Client: Which surface of the target, the excinuclease from Kurthia zopfii, does this antibody Fv cover?

Consultant: A helix and the loop leading into it, a neighbouring hairpin, and the N-terminus. The patch mixes exposed hydrophobic side chains with charged ones. All structures and binding outcomes here are computed, not measured.

Client: These are the sequences, numbered sequentially along each chain.

Target: MNKRFKITKLDEQQNPTLTLEQCKEYFGTMPDFTYEDAFISKNKEGVTMTIKGDFFMWQIQDVSFPFRFFDGEIYVAVSHPIIMEKVQEIAGDLQAEFIEG

Starting Fv: VH: QVQLVQSGAEVKKPGASVKVSCKASGYTFTKGVMNWVRQAPGQGLEWIGWIIPRSGYTKYNEKFKGRVTMTRDTSISTAYMELSRLRSDDTAVYYCATIFLDSSKWPYYWGQGTLVTVSS VL: DIQMTQSPSSLSASVGDRVTITCKASQNVERFLAWFQQKPGKAPKALIYSATRLQSGVPSRFSGSGSGTDFTLTISSLQPEDFATYYCQQEMEESATFGQGTKLEIK

This is the structural model for those sequences.
Amino acid sequence: MNKRFKITKLDEQQNPTLTLEQCKEYFGTMPDFTYEDAFISKNKEGVTMTIKGDFFMWQIQDVSFPFRFFDGEIYVAVSHPIIMEKVQEIAGDLQAEFIEG
Amino acid sequence: QVQLVQSGAEVKKPGASVKVSCKASGYTFTKGVMNWVRQAPGQGLEWIGWIIPRSGYTKYNEKFKGRVTMTRDTSISTAYMELSRLRSDDTAVYYCATIFLDSSKWPYYWGQGTLVTVSS
Amino acid sequence: DIQMTQSPSSLSASVGDRVTITCKASQNVERFLAWFQQKPGKAPKALIYSATRLQSGVPSRFSGSGSGTDFTLTISSLQPEDFATYYCQQEMEESATFGQGTKLEIK
């Protein structure tokens, strides 16, 4: 299981403040990202599943890595350190933090 | 042209510490991941850890946890690896090596190596 | 903790030969595997990243294949300058372990 990180911008009451509209605007200016409203995944039993949600797909070298917006935060599985560098770039651009978990 | 230039060879006694530097040029230092790798005489490559220069976030090989500290100074595009409580089996060539995004590729570049000799 | 096992540990081959070196991971590392060449007294040089992608400036006689746990580096027609030690490295998640190396000698 890949280590998960989240990009979050919390107010003083610990409420997430990122919105889907802000994320669509931000990622919409980036040619290496594509918005999708679903993601195809396999569970532990090998069954293919379609997961509905808000996914910003990072396209790199004919592969893609999902950055999922959910409930005011952006989630990503970090399977390679270059993805971790991208997480930190996005967090910086959004004036947000990145947190393991 | 991507270049990683490391500090010069060091001779240390057991129990001391060593800090090796790695100055990067030819790419955006904060868009990379900097690895540290060592090679004892006649032996293979052993990963020590990596640092992400943008944030200073690090990951260490469990073997070295508690004895290694990786840092960087982004104002001079330089990464550092410090190894403490040295012992004779820490004698090795220490390399920095970077990966970074370049368009749709992540090329690898290595420093020239720094020999650290630990002798009593 | 992901272990990488290379085969063979050493080999001798003639100029023009097709050479294969294998690398086996103890766990699935997907495609996050790199191959490096190291000549005596020199720093390693990257050949292949992401299991199959040739690094810029590397001759096309080098190729990589595999995914998951089983990986292969192939040199299609061995040249005298290919005398070196070859290492695989996995970069899955937070670890980055190397194989023990394969020493290639040219007859």

What does light-chain R31->W do?

Consultant: R31, in CDR-L1, rests against target V63. Predicted binding is essentially unchanged, so the starting design remains the incumbent. Tryptophan keeps V63 and reaches target F65, suggesting that a ring fits here but offers no net advantage.

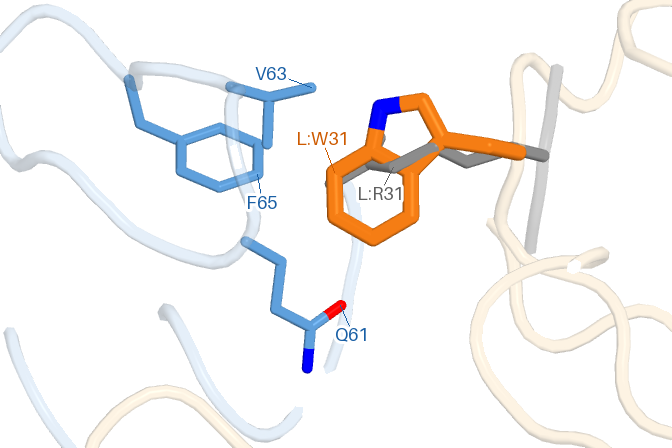
Light-chain R31->W beside target Q61, V63 and F65, with the old side chain gray, the new one orange and target residues blue. Dashes in these pictures mark polar contacts in a single prediction; the description keeps to bonds found in a majority of the models.

Client: What about heavy-chain R54->Y with light-chain E30->T and E91->N?

Consultant: R54 forms a salt bridge with target E85 and lies against Q88 and E89. E30 grazes target N2, and E91 hydrogen-bonds to target H80. The calculation strongly disfavors this candidate. It cannot be placed reliably on the target, so its contacts are unknown. Losing the charged partners of E85 and H80 may matter, but no mutation is isolated.

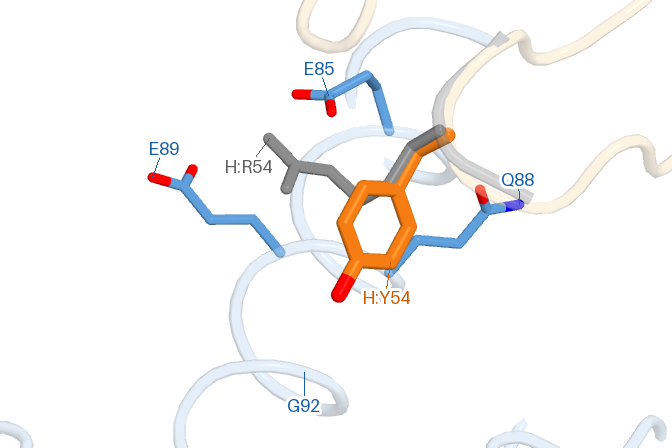
Heavy-chain R54->Y, laid onto the earlier design's pose, near target E85, Q88, E89 and G92.

Client: And light-chain E91->D?

Consultant: This shortens the CDR-L3 acid that bonds to target H80. Predicted binding is improved, and the candidate becomes the incumbent. Aspartate keeps the hydrogen bond and also nestles against the histidine, while heavy-chain Y57 picks up target F98. The shorter side chain probably holds its carboxylate more snugly against the ring.

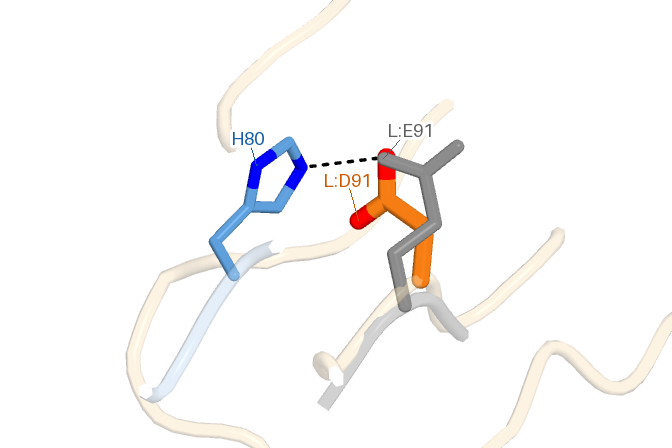
Light-chain E91->D beside target H80.

Client: How does light-chain R31->K fare?

Consultant: In this incumbent, R31 pairs with target D62 as well as touching V63. With lysine, predicted binding is reduced, so arginine stays. The salt bridge survives, but the V63 contact goes. Since tryptophan keeps that contact and is tolerated, a broad, flat side chain seems to matter more than charge alone.

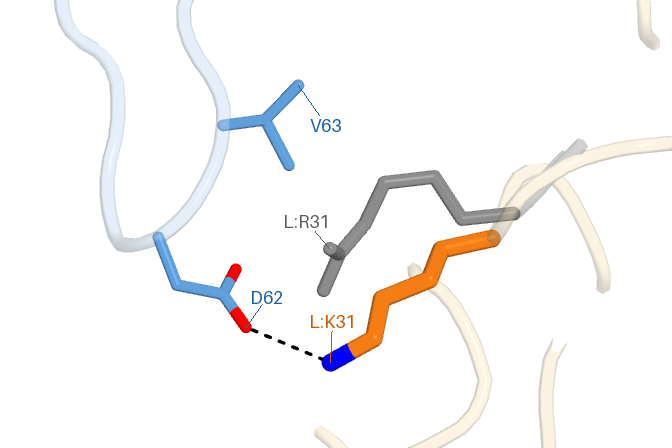
Light-chain R31->K near target D62 and V63.

Client: Suppose we combine heavy-chain I99->L, F100->G and S104->K?

Consultant: All lie in CDR-H3. I99 brushes target H80 and I82, F100 brushes I82, and S104 sits against target I60 and Q61. Predicted binding is sharply reduced, and the candidate is dropped. No dependable pose emerges. Replacing a ring with flexible glycine could unsettle the loop, though either other mutation could contribute.

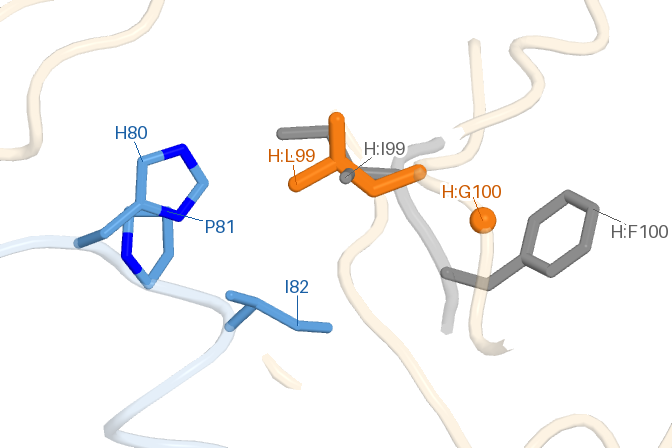
Heavy-chain I99->L and F100->G near target H80, P81 and I82.

Client: What happens with light-chain F32->H and E93->D?

Consultant: F32 covers target F65, S79 and H80. E93 lies along target V78, S79 and H80, with a backbone-to-backbone hydrogen bond to S79. The pair is heavily disfavored by the calculation, and the incumbent stands. Histidine keeps the same neighbours and bonds to S79. Aspartate retains the backbone link and bonds to the target N2 backbone, but gives up its packing, and light-chain R31 loses target V63. The added hydrogen bonds apparently cannot replace nonpolar contact.

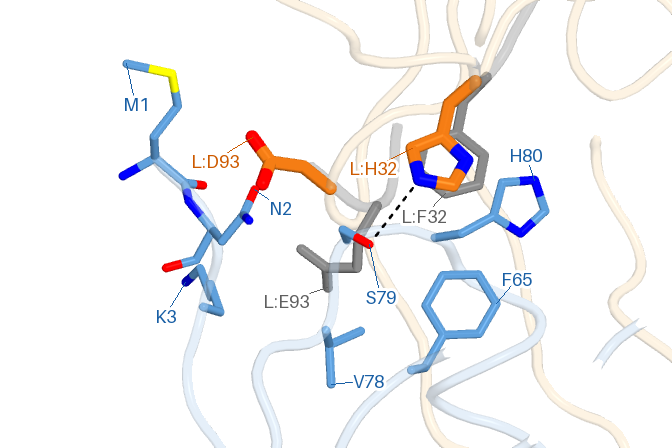
Light-chain E93->D and F32->H among target M1, N2, K3, F65, V78, S79 and H80.

Client: And light-chain R31->K together with D91->S?

Consultant: R31 engages target D62 and V63, while D91 bonds to and presses against target H80. Predicted binding is greatly reduced, so neither is kept. Lysine again loses V63, and serine keeps only the hydrogen bond. Light-chain F32 and E93 also lose their packing against target S79. The drop exceeds that for lysine alone, suggesting that serine substitutes poorly for the acid.

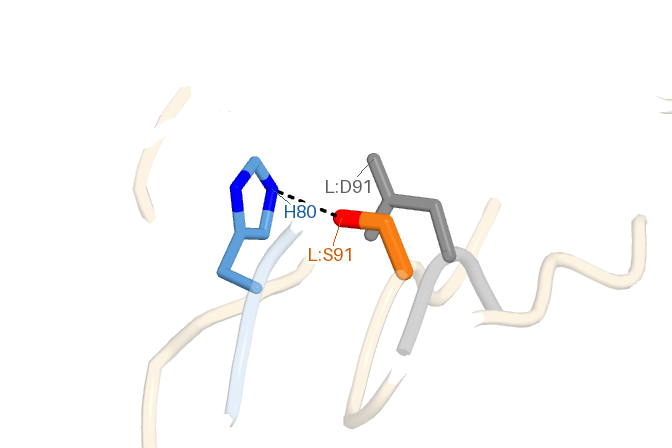
Light-chain D91->S beside target H80.

Client: What about heavy-chain S104->G alone?

Consultant: S104 leans on target I60 and Q61. The calculation shows no clear preference, so serine remains. Glycine only skims those residues, implying that the serine side chain contributes little.

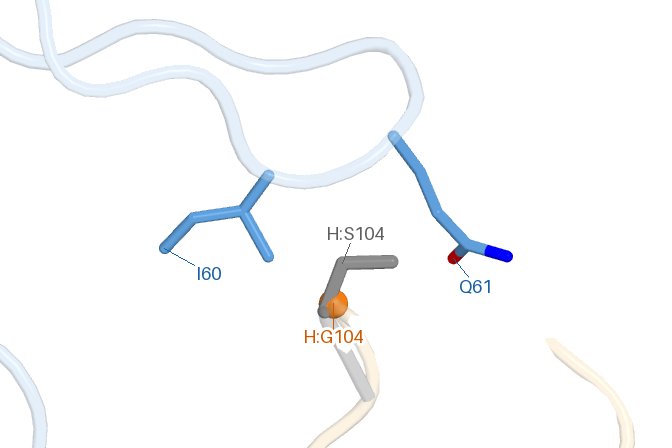
Heavy-chain S104->G near target I60 and Q61.

Client: How about heavy-chain Y108->F with light-chain F32->L and E93->K?

Consultant: Y108 grazes target H80. F32 covers target F65, S79 and H80, and E93 follows target V78 through H80. This candidate is strongly disfavored by the calculation and set aside. F108 makes no lasting contact, leucine keeps only H80, and lysine touches target M1 instead, losing the S79 backbone bond. Thinner packing around that loop is a plausible cause, though the mutations cannot be separated.

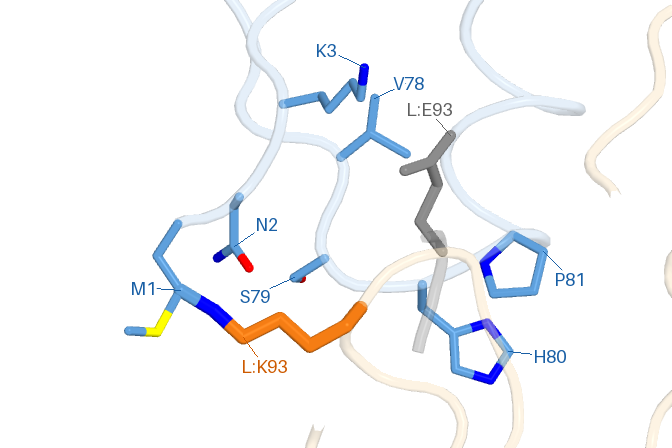
Light-chain E93->K near target M1, N2, K3, V78, S79, H80 and P81.

Client: What do light-chain D91->E and M92->F give?

Consultant: D91 holds target H80, while M92 lightly touches target N2 and S79 through P81. Predicted binding is about unchanged, leaving the incumbent in place. Glutamate keeps the hydrogen bond without the packing, phenylalanine settles on S79, and light-chain R53 loses its salt bridge to target D62. The new ring may offset the return to the longer acid.

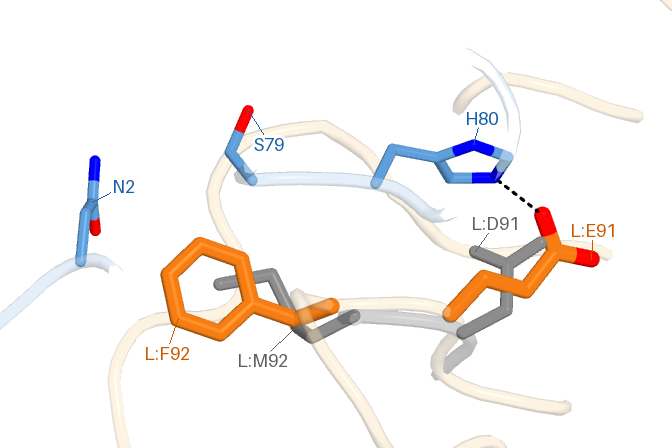
Light-chain D91->E and M92->F near target N2, S79 and H80.

Client: And heavy-chain V33->I with light-chain E93->F?

Consultant: V33, in CDR-H1, sits on target P81 and I82. E93 runs along target V78, S79 and H80. The calculation favors this pair, which joins D91 in the new incumbent. Isoleucine keeps valine's partners. Phenylalanine preserves the earlier contacts, including the S79 backbone bond, and extends to target K3, F5 and M84. Filling that largely nonpolar patch is the likely benefit, but neither mutation is tested alone.

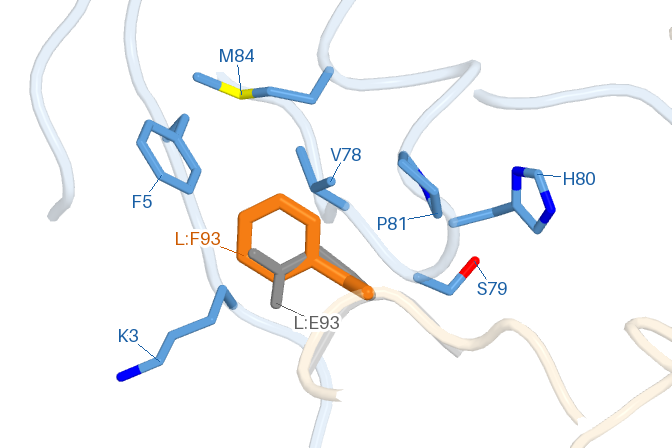
Light-chain E93->F among target K3, F5, V78, S79, H80, P81 and M84.

Client: What about light-chain Y49->H and D91->N?

Consultant: Framework Y49 just reaches target Q61, and D91 hydrogen-bonds to target H80. Predicted binding is reduced, so both mutations are discarded. H49 has no steady partner, asparagine keeps the H80 bonds, and heavy-chain K31 gains a salt bridge to target E89. These contacts do not explain the decline, which could reflect the lost charge or the lost tyrosine.

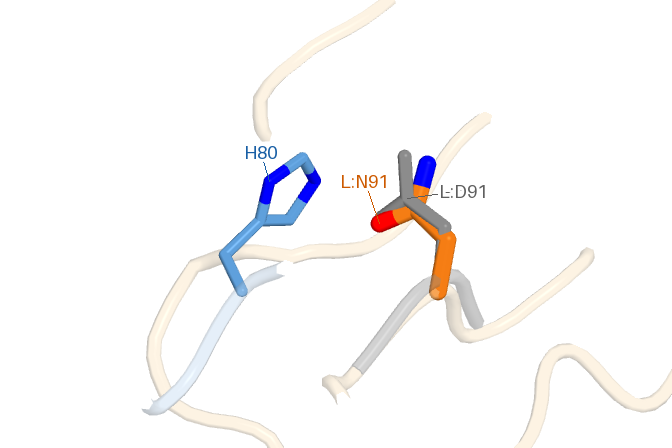
Light-chain D91->N beside target H80.

Client: And light-chain R53->N?

Consultant: R53, in CDR-L2, touches target Q61 and forms a salt bridge with D62. The incumbent stays, as predicted binding is effectively unchanged. Asparagine gives up the bridge and hydrogen-bonds to Q61. Light-chain E30 gains a bond to target N2, while heavy-chain S104 loses one to Q61. The exchanges seem to balance.

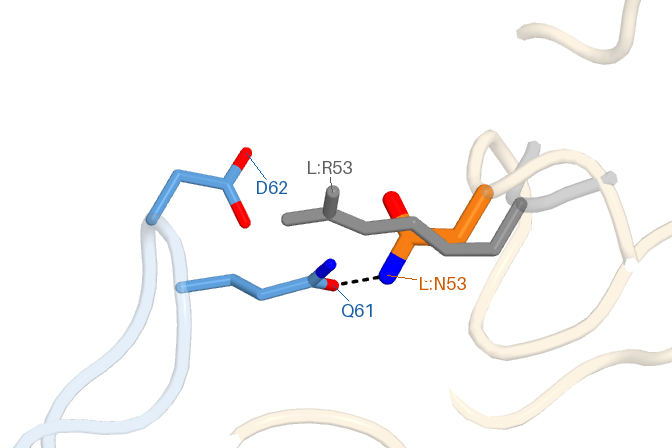
Light-chain R53->N near target Q61 and D62.

Client: How does heavy-chain S104->G behave on this incumbent?

Consultant: Here S104 touches target Q61 and makes a backbone hydrogen bond with it. Glycine is neither favored nor disfavored, and is not adopted. It makes only glancing contact with target I60 and Q61, so the lost bond appears dispensable.

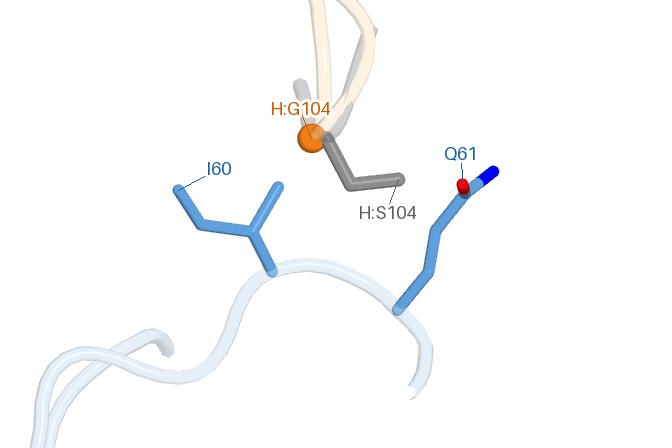
Heavy-chain S104->G beside target I60 and Q61.

Client: What if heavy-chain S104->G and P107->K are combined with light-chain R53->N?

Consultant: S104 and R53 both meet target Q61, R53 also pairs with D62, and P107 has no stable target contact. Predicted binding is improved, making this the incumbent. Glycine bonds backbone to backbone with Q61, and asparagine rests against that residue. K107 has no steady partner either, but heavy-chain L101, K105 and K31 gain target I60, Q61 and E89 respectively, while heavy-chain I52 and Y57 shed some helix contact. Removing proline may let CDR-H3 settle differently. The other mutations are neutral singly, but P107->K is never tested alone, so the gain belongs to the combination.

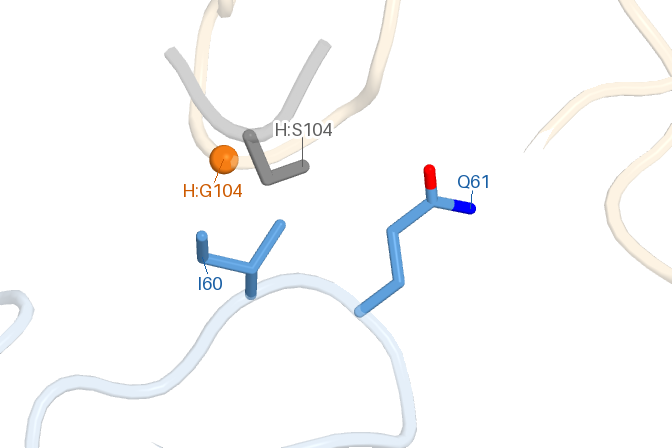
Heavy-chain S104->G next to target I60 and Q61.

Client: Which design is best overall?

Consultant: That candidate, with heavy-chain V33->I, S104->G and P107->K, and light-chain R53->N, E91->D and E93->F. Its predicted binding is greatly improved over the start, and its modelled interface is confident.

Final Fv: VH: QVQLVQSGAEVKKPGASVKVSCKASGYTFTKGIMNWVRQAPGQGLEWIGWIIPRSGYTKYNEKFKGRVTMTRDTSISTAYMELSRLRSDDTAVYYCATIFLDSGKWKYYWGQGTLVTVSS VL: DIQMTQSPSSLSASVGDRVTITCKASQNVERFLAWFQQKPGKAPKALIYSATNLQSGVPSRFSGSGSGTDFTLTISSLQPEDFATYYCQQDMFESATFGQGTKLEIK

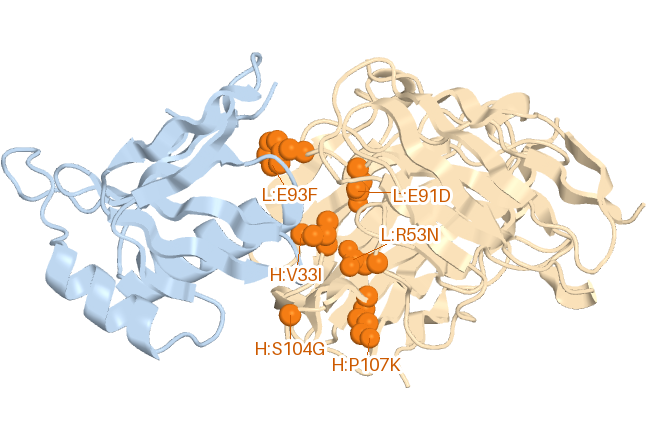
The whole final complex, with the target pale blue, the binder pale orange and side chains that differ from the start as orange spheres.

Client: So what does this target want from a binder?

Consultant: Around target S79 and H80, the predictions favor a short acid at light-chain 91 and phenylalanines at light-chain 32 and 93, with the latter's backbone bonded to S79. Target V63 suits a broad side chain at light-chain 31.

The favored design covers target P81, I82 and M84 with hydrophobic heavy-chain I33, W50 and I52, while heavy-chain L101 and W106 span target I60 and I82. Heavy-chain R54 and K31 meet target E85 and E89, and light-chain E94 meets target K3, though these pairings are not tested individually. Near target Q61, the calculation favors heavy-chain G104 and K107 with light-chain N53 as a set.

Avoid lysine at light-chain 31. Combinations that neutralize light-chain 91, replace light-chain F32, or remove heavy-chain R54 or F100 are also disfavored, although individual blame is uncertain.